Reading a binder surface for an Activator of Hsp90 ATPase homologue 1/2-like domain

How does a small protein hold a surface that is greasy and acidic at once? That is the chemical problem here. The target is the Activator of Hsp90 ATPase homologue 1/2-like C-terminal domain-containing protein from Actinomycetes; the sequence shown may be one domain of it.

Target sequence: MSPVPTGRLLRTAVGSDLVLPRTFRAPVADVWASITEPERTARWFGPWEGEGAPGRTVKVRMVFEDEEPWFDLRIDACEPPRRLAVSSVDEFGSWRLELLLSEHRGTTELRFVHHLDDEDSIGEVGPGWEYYLDLLTASRDGSPAPDFDDYYPSMKAHYAGLAAATGRQSESEQE

Its site mixes aromatic residues (Phe71, Phe92, Trp95, Trp129, Tyr132, Tyr152) with acids (Glu65, Asp66, Glu67, Asp90, Asp118, Glu124). A binder must cover the first group and answer the charge of the second. Our binder is a minibinder of 63 residues, and it serves as the first working design.

Starting binder sequence: PSYTDEELEEVMKLIFGGAPMYRIRKRRFLKVAKDMSKEDLRALFARYPDWFSEKEKREALNQ

Every complex here is a computed model, and every verdict on binding is read from such models and their interface scores, not from an experiment.

Problem: In the binder's helix 2, Arg23 packs on the target's Phe71, Ser88, Gly93 and Trp95, hydrogen-bonds to Ser88 and forms a salt bridge with Asp90. Nearby, Arg27 packs on Phe92. Characterise the binding outcome of lysine in place of Arg23 with methionine in place of Arg27.

Solution: Impaired binding, by prediction, so the working design stays. Lys23 keeps the salt bridge with Asp90 and gains Phe92, but loses Ser88. Met27 still packs on Phe92. The lost hydrogen bond may explain the drop, since lysine has fewer groups to bond with than arginine.

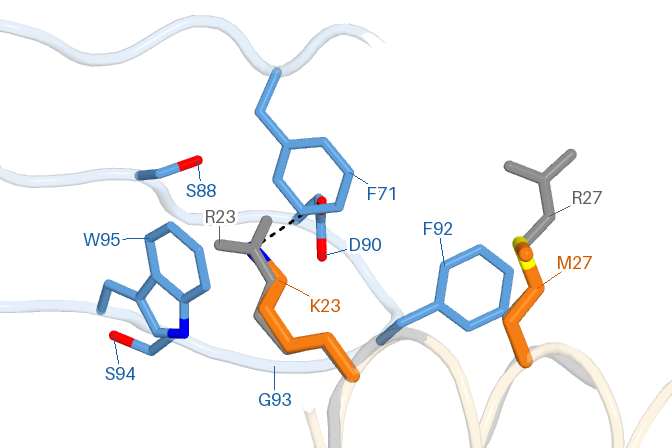
Lysine in place of Arg23 and methionine in place of Arg27, with the old side chains gray, the new ones orange and target residues including Phe71, Ser88, Asp90 and Phe92 blue. Dashes in these pictures mark polar contacts in a single prediction; some don't hold up in repeat predictions, and the text doesn't count them.

Problem: Consider Met21, in the loop before helix 2. Its backbone hydrogen-bonds to the target's Glu65, and its side chain packs on Glu65, Trp95, Gly128, Trp129 and Tyr132. Say whether isoleucine in place of Met21, joined by tryptophan in place of Arg23, hurts or helps binding to the target.

Solution: It hurts, and the predicted loss is large; the working design is unchanged. Ile21 keeps the backbone bond but no longer packs on Trp95 or Gly128. Trp23 packs only on Trp95. A likely reason is that tryptophan cannot replace arginine's charge beside Asp90, though the two substitutions are not separated.

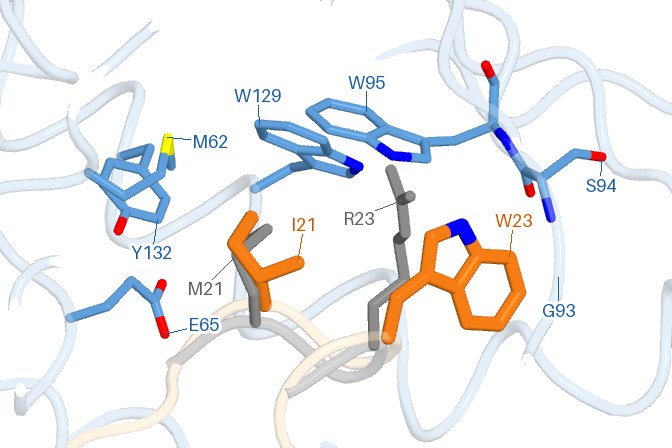
Isoleucine in place of Met21 and tryptophan in place of Arg23, near the target's Glu65, Trp95, Trp129 and Tyr132.

Problem: Now four substitutions at once: tryptophan in place of Phe16, isoleucine in place of Arg23, phenylalanine in place of Lys26 and isoleucine in place of Trp51. Phe16, in helix 1, packs on the target's Tyr152. Lys26, in helix 2, only grazes Phe92. Trp51, in a loop, packs on Tyr152 and Pro153, and its backbone bonds to Lys156. What is this set likely to do to binding?

Solution: Likely diminish it, and by a lot in the prediction. The working design stands. Trp16 keeps Tyr152 and Phe26 now packs on Phe92, while binder Arg28 gains a salt bridge with Asp66. But Ile23 retains only Phe71 and Trp95, and Ile51 only its backbone bond. Losing the charge at 23 and the aromatic ring at 51 probably outweighs the gains.

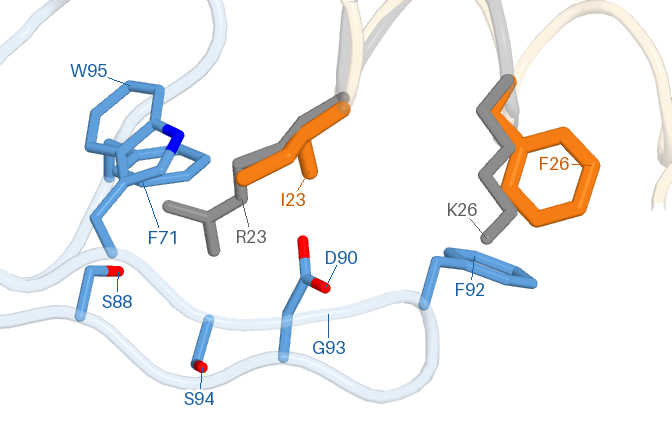
Isoleucine in place of Arg23 and phenylalanine in place of Lys26, with the target's Phe71, Asp90, Phe92 and Trp95 among those drawn.

Problem: Pro20, in the loop, packs on the target's Glu65, Tyr131, Tyr132 and Phe148. Arg28, in helix 2, lies near Asp66 and Glu67 without firm contact. Take isoleucine in place of Pro20, glutamine in place of Arg23, tyrosine in place of Lys26 and methionine in place of Arg28. Is this mutant an improvement over the working design for binding the target?

Solution: No, it's a long step backward in the predictions, and we keep the working design. Ile20 holds all the old contacts and adds Phe64, Gly128 and a backbone bond to Glu65; Tyr26 packs on Phe92. Gln23 hydrogen-bonds to Asp90 but loses Ser88 and Gly93, and Met28 touches nothing steadily. The likely cost is positive charge, given up at both 23 and 28.

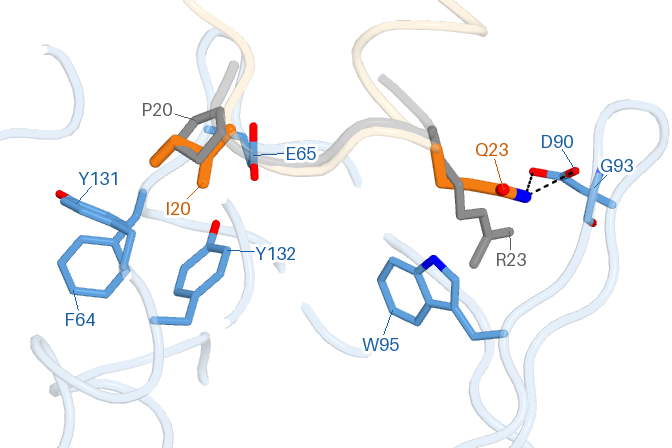
Isoleucine in place of Pro20 and glutamine in place of Arg23, with the target's Phe64, Glu65, Asp90 and Tyr132 among those drawn.

Problem: Glu56, in the binder's helix 4, sits near the target's Glu124, like charge facing like. Lys26 still only grazes Phe92. Does the mutant with glutamate in place of Lys26 and leucine in place of Glu56 represent an improvement in binding to the target?

Solution: No, a marked regression is predicted, and the working design remains. The model finds no docking it can trust, so new contacts cannot be read. One plausible reason is that Glu26 adds negative charge to a binder facing many acids.

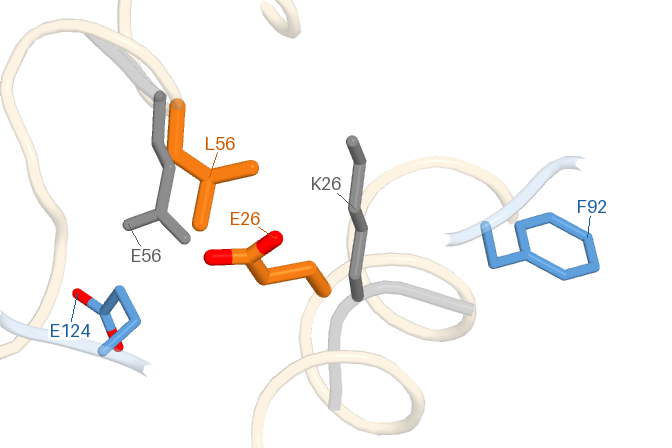
Glutamate in place of Lys26 and leucine in place of Glu56, laid onto the earlier design's pose near the target's Phe92 and Glu124.

Problem: Gly18, in the loop, shares a backbone hydrogen bond with the target's Asp66. In helix 2, Ile24 packs on Glu65, Pro69 and Phe71, while Arg25 packs on Tyr152, forms a salt bridge with Glu124 and bonds to its backbone. Is this binder improved by arginine in place of Gly18, lysine in place of Arg23, alanine in place of Ile24 and glutamine in place of Arg25?

Solution: It appears not; predicted binding worsens greatly, and nothing is carried forward. Again no docked arrangement is reliable. Neutral Gln25 cannot form the salt bridge with Glu124, which may contribute, but four changes together hide the main cause.

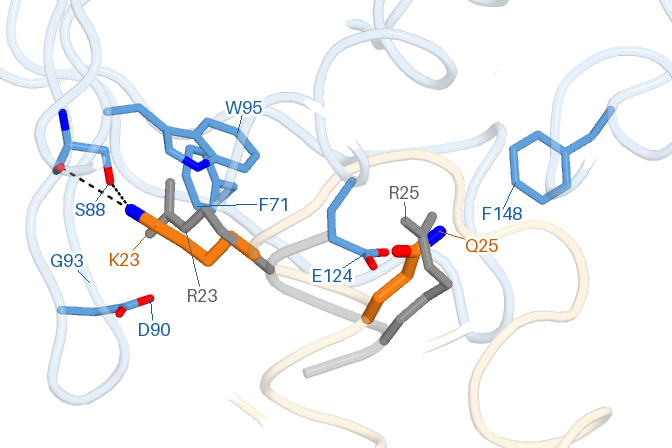
Lysine in place of Arg23 and glutamine in place of Arg25, with the target's Ser88, Asp90 and Glu124 among those drawn.

Problem: Tyr22, at the start of helix 2, packs on the target's Glu124 and Val125; Ser53, in a loop, lightly touches Lys156. Characterise the binding outcome of leucine in place of Pro20, phenylalanine in place of Met21, isoleucine in place of Tyr22 and aspartate in place of Ser53.

Solution: Severely impaired binding, as modelled; the working design holds. No trustworthy pose emerges, so the contacts cannot say which substitution matters. Changing three neighbours at 20, 21 and 22 may simply disturb too much of the loop's packing.

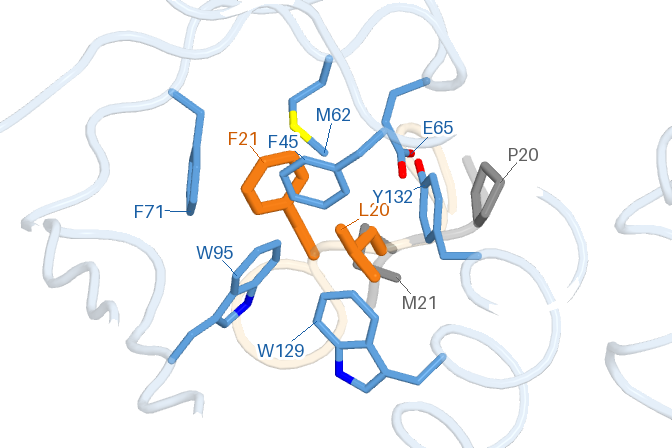
Leucine in place of Pro20 and phenylalanine in place of Met21, near target residues including Glu65, Trp95, Trp129 and Tyr132.

Problem: Return to Arg23, with its salt bridge to Asp90, and Lys26, at the edge of Phe92. Say whether tryptophan in place of Arg23 with phenylalanine in place of Lys26 hurts or helps the binder's hold on the target.

Solution: It hurts, with a large predicted loss, and the working design stays. Trp23 packs on Trp95 and Trp129, and Phe26 packs on Phe92. Arg28 gains a salt bridge with Asp66, but Met21 loses Trp95 and Lys55 loses its salt bridge with Asp118. More aromatic contact apparently does not repay the charge lost opposite Asp90.

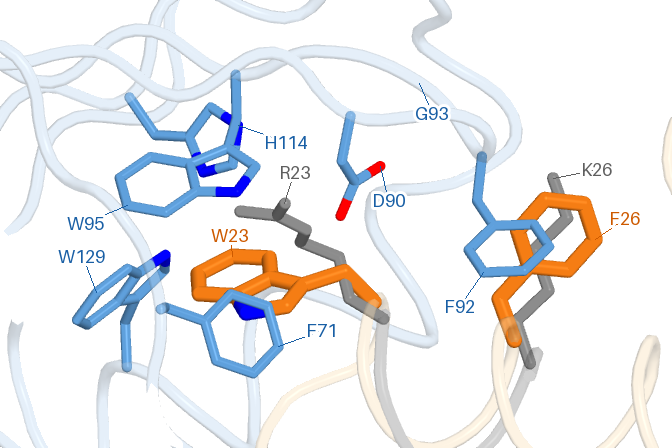
Tryptophan in place of Arg23 and phenylalanine in place of Lys26, with the target's Asp90, Phe92, Trp95 and Trp129 among those drawn.

Problem: Phe16 packs on the target's Tyr152, and Glu56 lies near Glu124. What is proline in place of Phe16, with isoleucine in place of Glu56, likely to do to binding?

Solution: Likely diminish it, strongly, in the computed result; the working design is kept. The binder docks differently, Pro16 has no steady contact and Ile56 just brushes Glu67. Losing the aromatic ring at 16 may matter, and proline may also disturb helix 1.

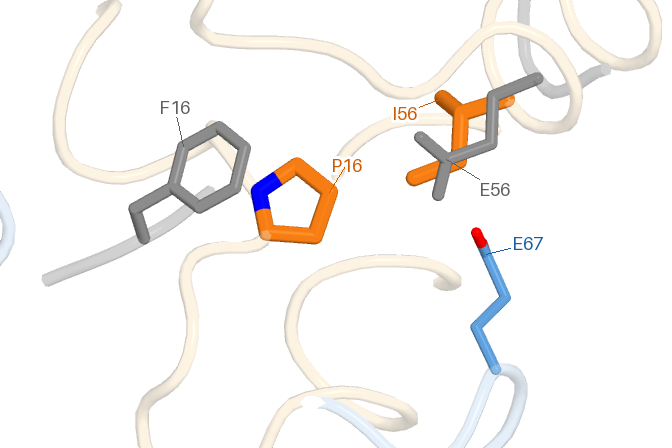
Proline in place of Phe16 and isoleucine in place of Glu56, with the old binder laid onto the new pose and the target's Glu67 drawn.

Problem: Met21 packs on Glu65 and a cluster around Trp95, Trp129 and Tyr132; Arg27 packs on Phe92. Is the mutant with aspartate in place of Met21 and leucine in place of Arg27 an improvement over the working design?

Solution: No, it's about on par by prediction, so the working design is not replaced. Asp21 keeps its backbone bond to Glu65 but sets like charge beside it and loses the rest of the cluster. Leu27 still packs on Phe92. The contacts do not explain why so little changes.

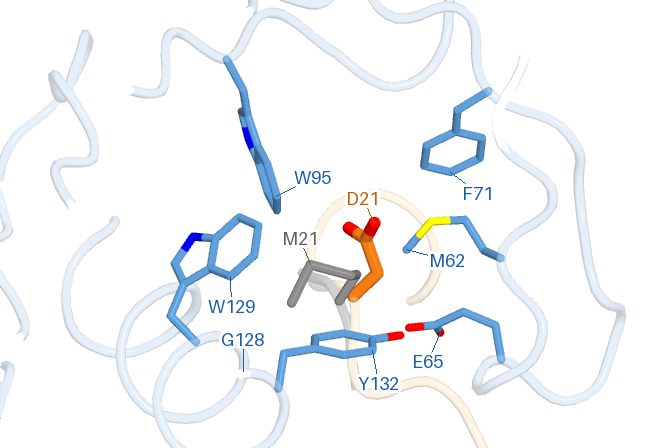
Aspartate in place of Met21, with the target's Glu65, Trp95, Trp129 and Tyr132 among those drawn.

Problem: Does asparagine in place of Arg23, with proline in place of Ser53, represent an improvement in binding? Recall that Arg23 reaches Ser88 and Asp90, while Ser53 lightly touches Lys156.

Solution: No, a regression is predicted, and the working design remains. The pose shifts: Asn23 now hydrogen-bonds to Glu65 and to the backbone of Asp66, and packs on Glu65 and Phe148. Pro53 has no steady contact. Neutral asparagine cannot pair with Asp90 as arginine does, a probable part of the loss.

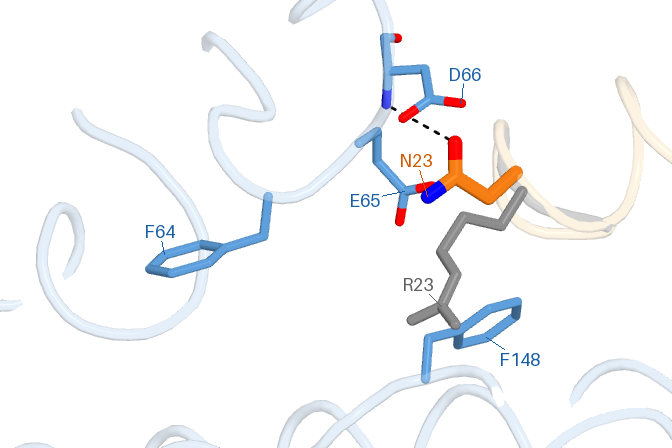
Asparagine in place of Arg23, with the old binder laid onto the new pose near the target's Phe64, Glu65, Asp66 and Phe148.

Problem: Ala19, a small loop residue, lightly touches the target's Glu65 and Phe148. Is this binder improved by leucine in place of Ala19 and serine in place of Glu56, the residue near Glu124?

Solution: It appears not; binding is predicted to worsen greatly, and the working design stays. In a different pose, Leu19 packs on Glu124 and Ser56 makes no steady contact. Leucine's extra bulk may not fit where alanine sits.

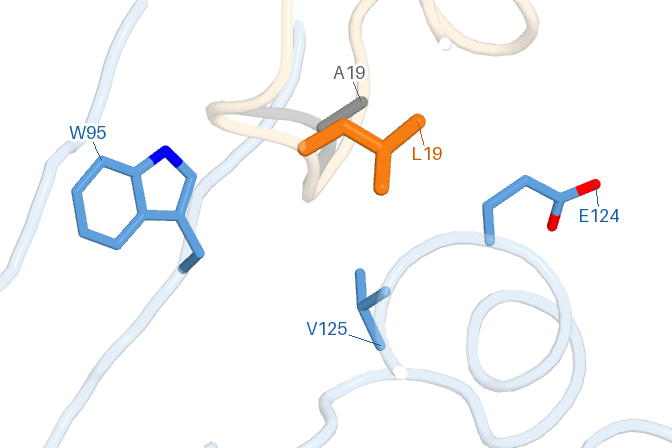
Leucine in place of Ala19, with the old binder laid onto the new pose near the target's Trp95, Glu124 and Val125.

Problem: Ile24 packs on Glu65, Pro69 and Phe71, and Arg27 on Phe92. In the loop before helix 4, Asp50 makes a backbone bond to Lys156, which Phe52 lightly touches. Characterise the outcome of glutamine in place of Ile24, tyrosine in place of Arg27, asparagine in place of Asp50 and glutamine in place of Phe52.

Solution: Badly impaired binding, according to the model, and no change to the working design. There is no dependable pose, so the contacts give no explanation, and the four substitutions cannot be told apart.

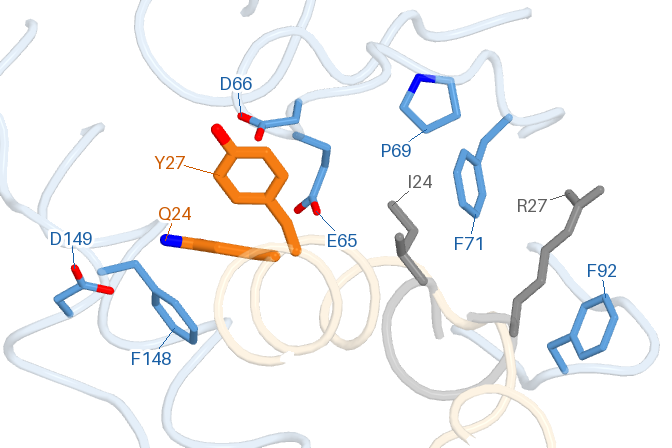
Glutamine in place of Ile24 and tyrosine in place of Arg27, laid onto the earlier design's pose near target residues including Glu65, Phe71 and Phe92.

Problem: Gly17, in the loop after helix 1, comes near the target's Asp66. Say whether asparagine in place of Gly17 with arginine in place of Glu56 hurts or helps binding.

Solution: It hurts, and the predicted drop is large; the working design is retained. The pose changes, leaving Asn17 grazing Phe92 and Arg56 grazing Glu67. Arg56 should suit an acidic surface, so the contacts leave the loss unexplained.

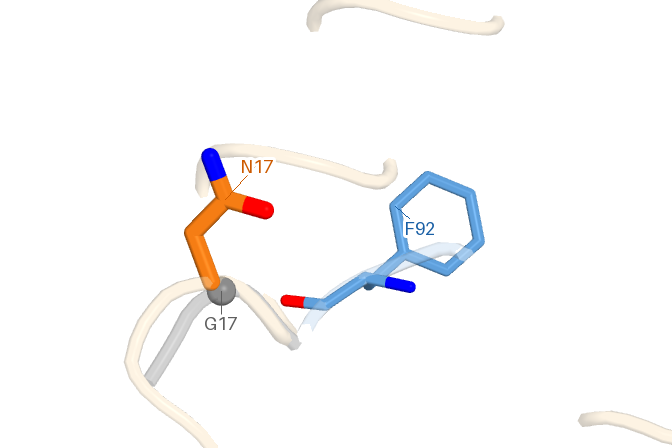
Asparagine in place of Gly17, with the old binder laid onto the new pose near the target's Phe92.

Problem: Pro1 has no steady contact. Ile24 packs on Glu65, Pro69 and Phe71; Asp50 bonds to Lys156 through its backbone; Trp51 does the same and packs on Tyr152 and Pro153. What are serine in place of Pro1, threonine in place of Ile24, glutamate in place of Asp50 and tyrosine in place of Trp51 likely to do to binding?

Solution: Likely enhance it, so all four are carried into a new working design. Thr24 hydrogen-bonds to Glu65, Glu50 adds packing on Pro153, and Tyr51 keeps every contact of Trp51. Met21 gains Phe71 and loses Trp129. Polar Thr24 may suit Glu65 better than isoleucine, but the set is untested in parts.

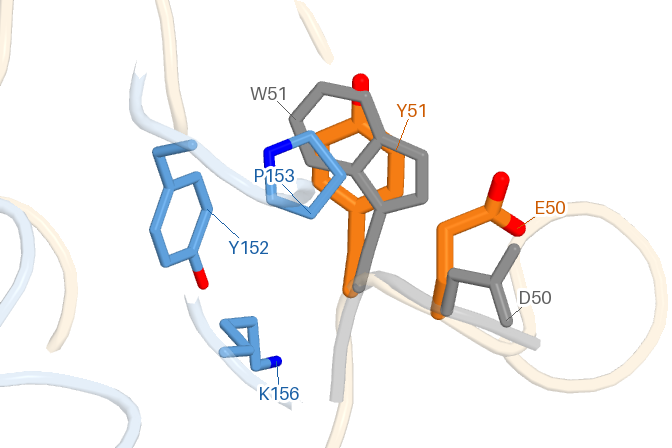
Glutamate in place of Asp50 and tyrosine in place of Trp51, near the target's Tyr152, Pro153 and Lys156.

Problem: In this working design, Met21 packs on Met62, Glu65, Phe71 and Trp95 and keeps its backbone bond to Glu65; Gly18 keeps its backbone bond with Asp66. Is the mutant with alanine in place of Gly18 and glutamine in place of Met21 an improvement over it?

Solution: No, it's a step backward in the predictions, and the working design stays. Ala18 keeps its bond and packs on Asp66. Gln21 hydrogen-bonds to Trp95 and packs on Trp129 and Tyr132, but loses Met62 and Phe71. Arg28 trades its salt bridge with Glu67 for one with Asp66. With gains and losses so mixed, the contacts do not settle the cause.

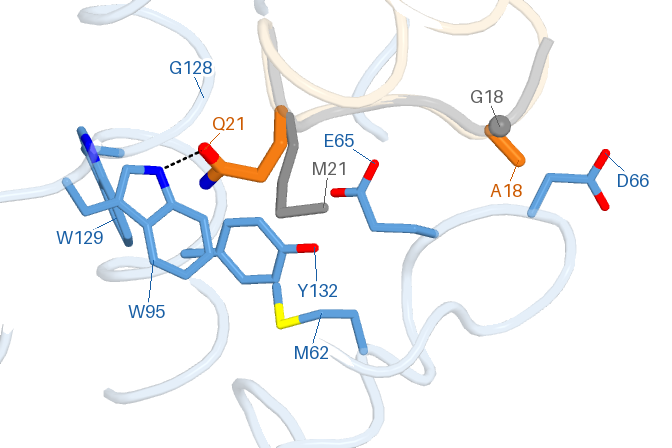
Alanine in place of Gly18 and glutamine in place of Met21, with the target's Met62, Glu65, Asp66 and Trp95 among those drawn.

Problem: Arg28 forms a salt bridge with the target's Glu67, and Glu56 still lies near Glu124. Does the mutant with lysine in place of Arg28 and methionine in place of Glu56 represent an improvement in binding to the target?

Solution: Yes, an improvement is predicted, and both substitutions join the working design. Lys28 pairs with Asp66 instead, and Met56 only brushes Glu124. Removing like charge near Glu124 may help, though earlier mutants that also lost Glu56 fared worse, so it is not sufficient by itself.

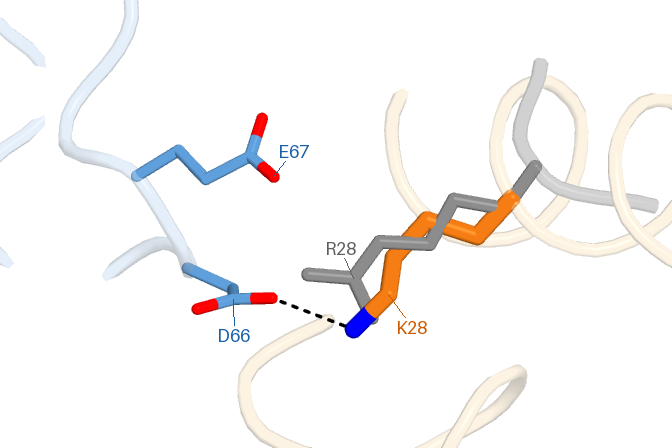
Lysine in place of Arg28, near the target's Asp66 and Glu67.

This last working design is the best overall, and it is predicted to bind far better than the starting one. It carries Ser1, Thr24, Lys28, Glu50, Tyr51 and Met56.

Final binder sequence: SSYTDEELEEVMKLIFGGAPMYRTRKRKFLKVAKDMSKEDLRALFARYPEYFSEKMKREALNQ

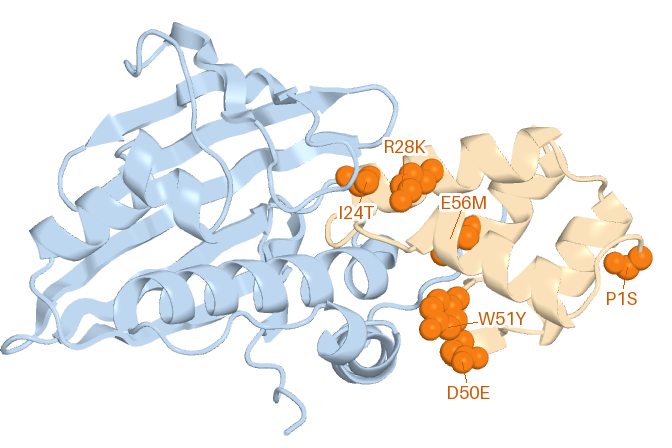
The whole final complex, with the target pale blue, the binder pale orange and the side chains that differ from the start shown as orange spheres.

What, then, does this target want from a binder? The predictions most consistently favor arginine at 23, reaching Ser88 and Asp90 while packing on Phe71 and Trp95. Every mutant that replaces it scores worse, though always with other substitutions alongside. Positive charge also suits 25, facing Glu124, and 28, where lysine or arginine can pair with Asp66 or Glu67. Position 27 looks more tolerant: methionine and leucine keep its packing on Phe92.

Aromatic side chains at 16 and 51 cover Tyr152, and tyrosine serves at 51 as well as tryptophan in the contacts. Pro20 and Met21 fill the middle of the interface, but aspartate at 21 costs little in its one mutant, so that position's demands remain uncertain. Threonine at 24 belongs to a favored set, without proof that it leads it.

What should a designer avoid? The safest caution is against giving up the charge at 23 for greasy or neutral side chains. Added negative charge at 26 and extra bulk at 19 are also suspect, each on the evidence of a single combined mutant. At 56, losing the glutamate is compatible with a better prediction, but only in the right company.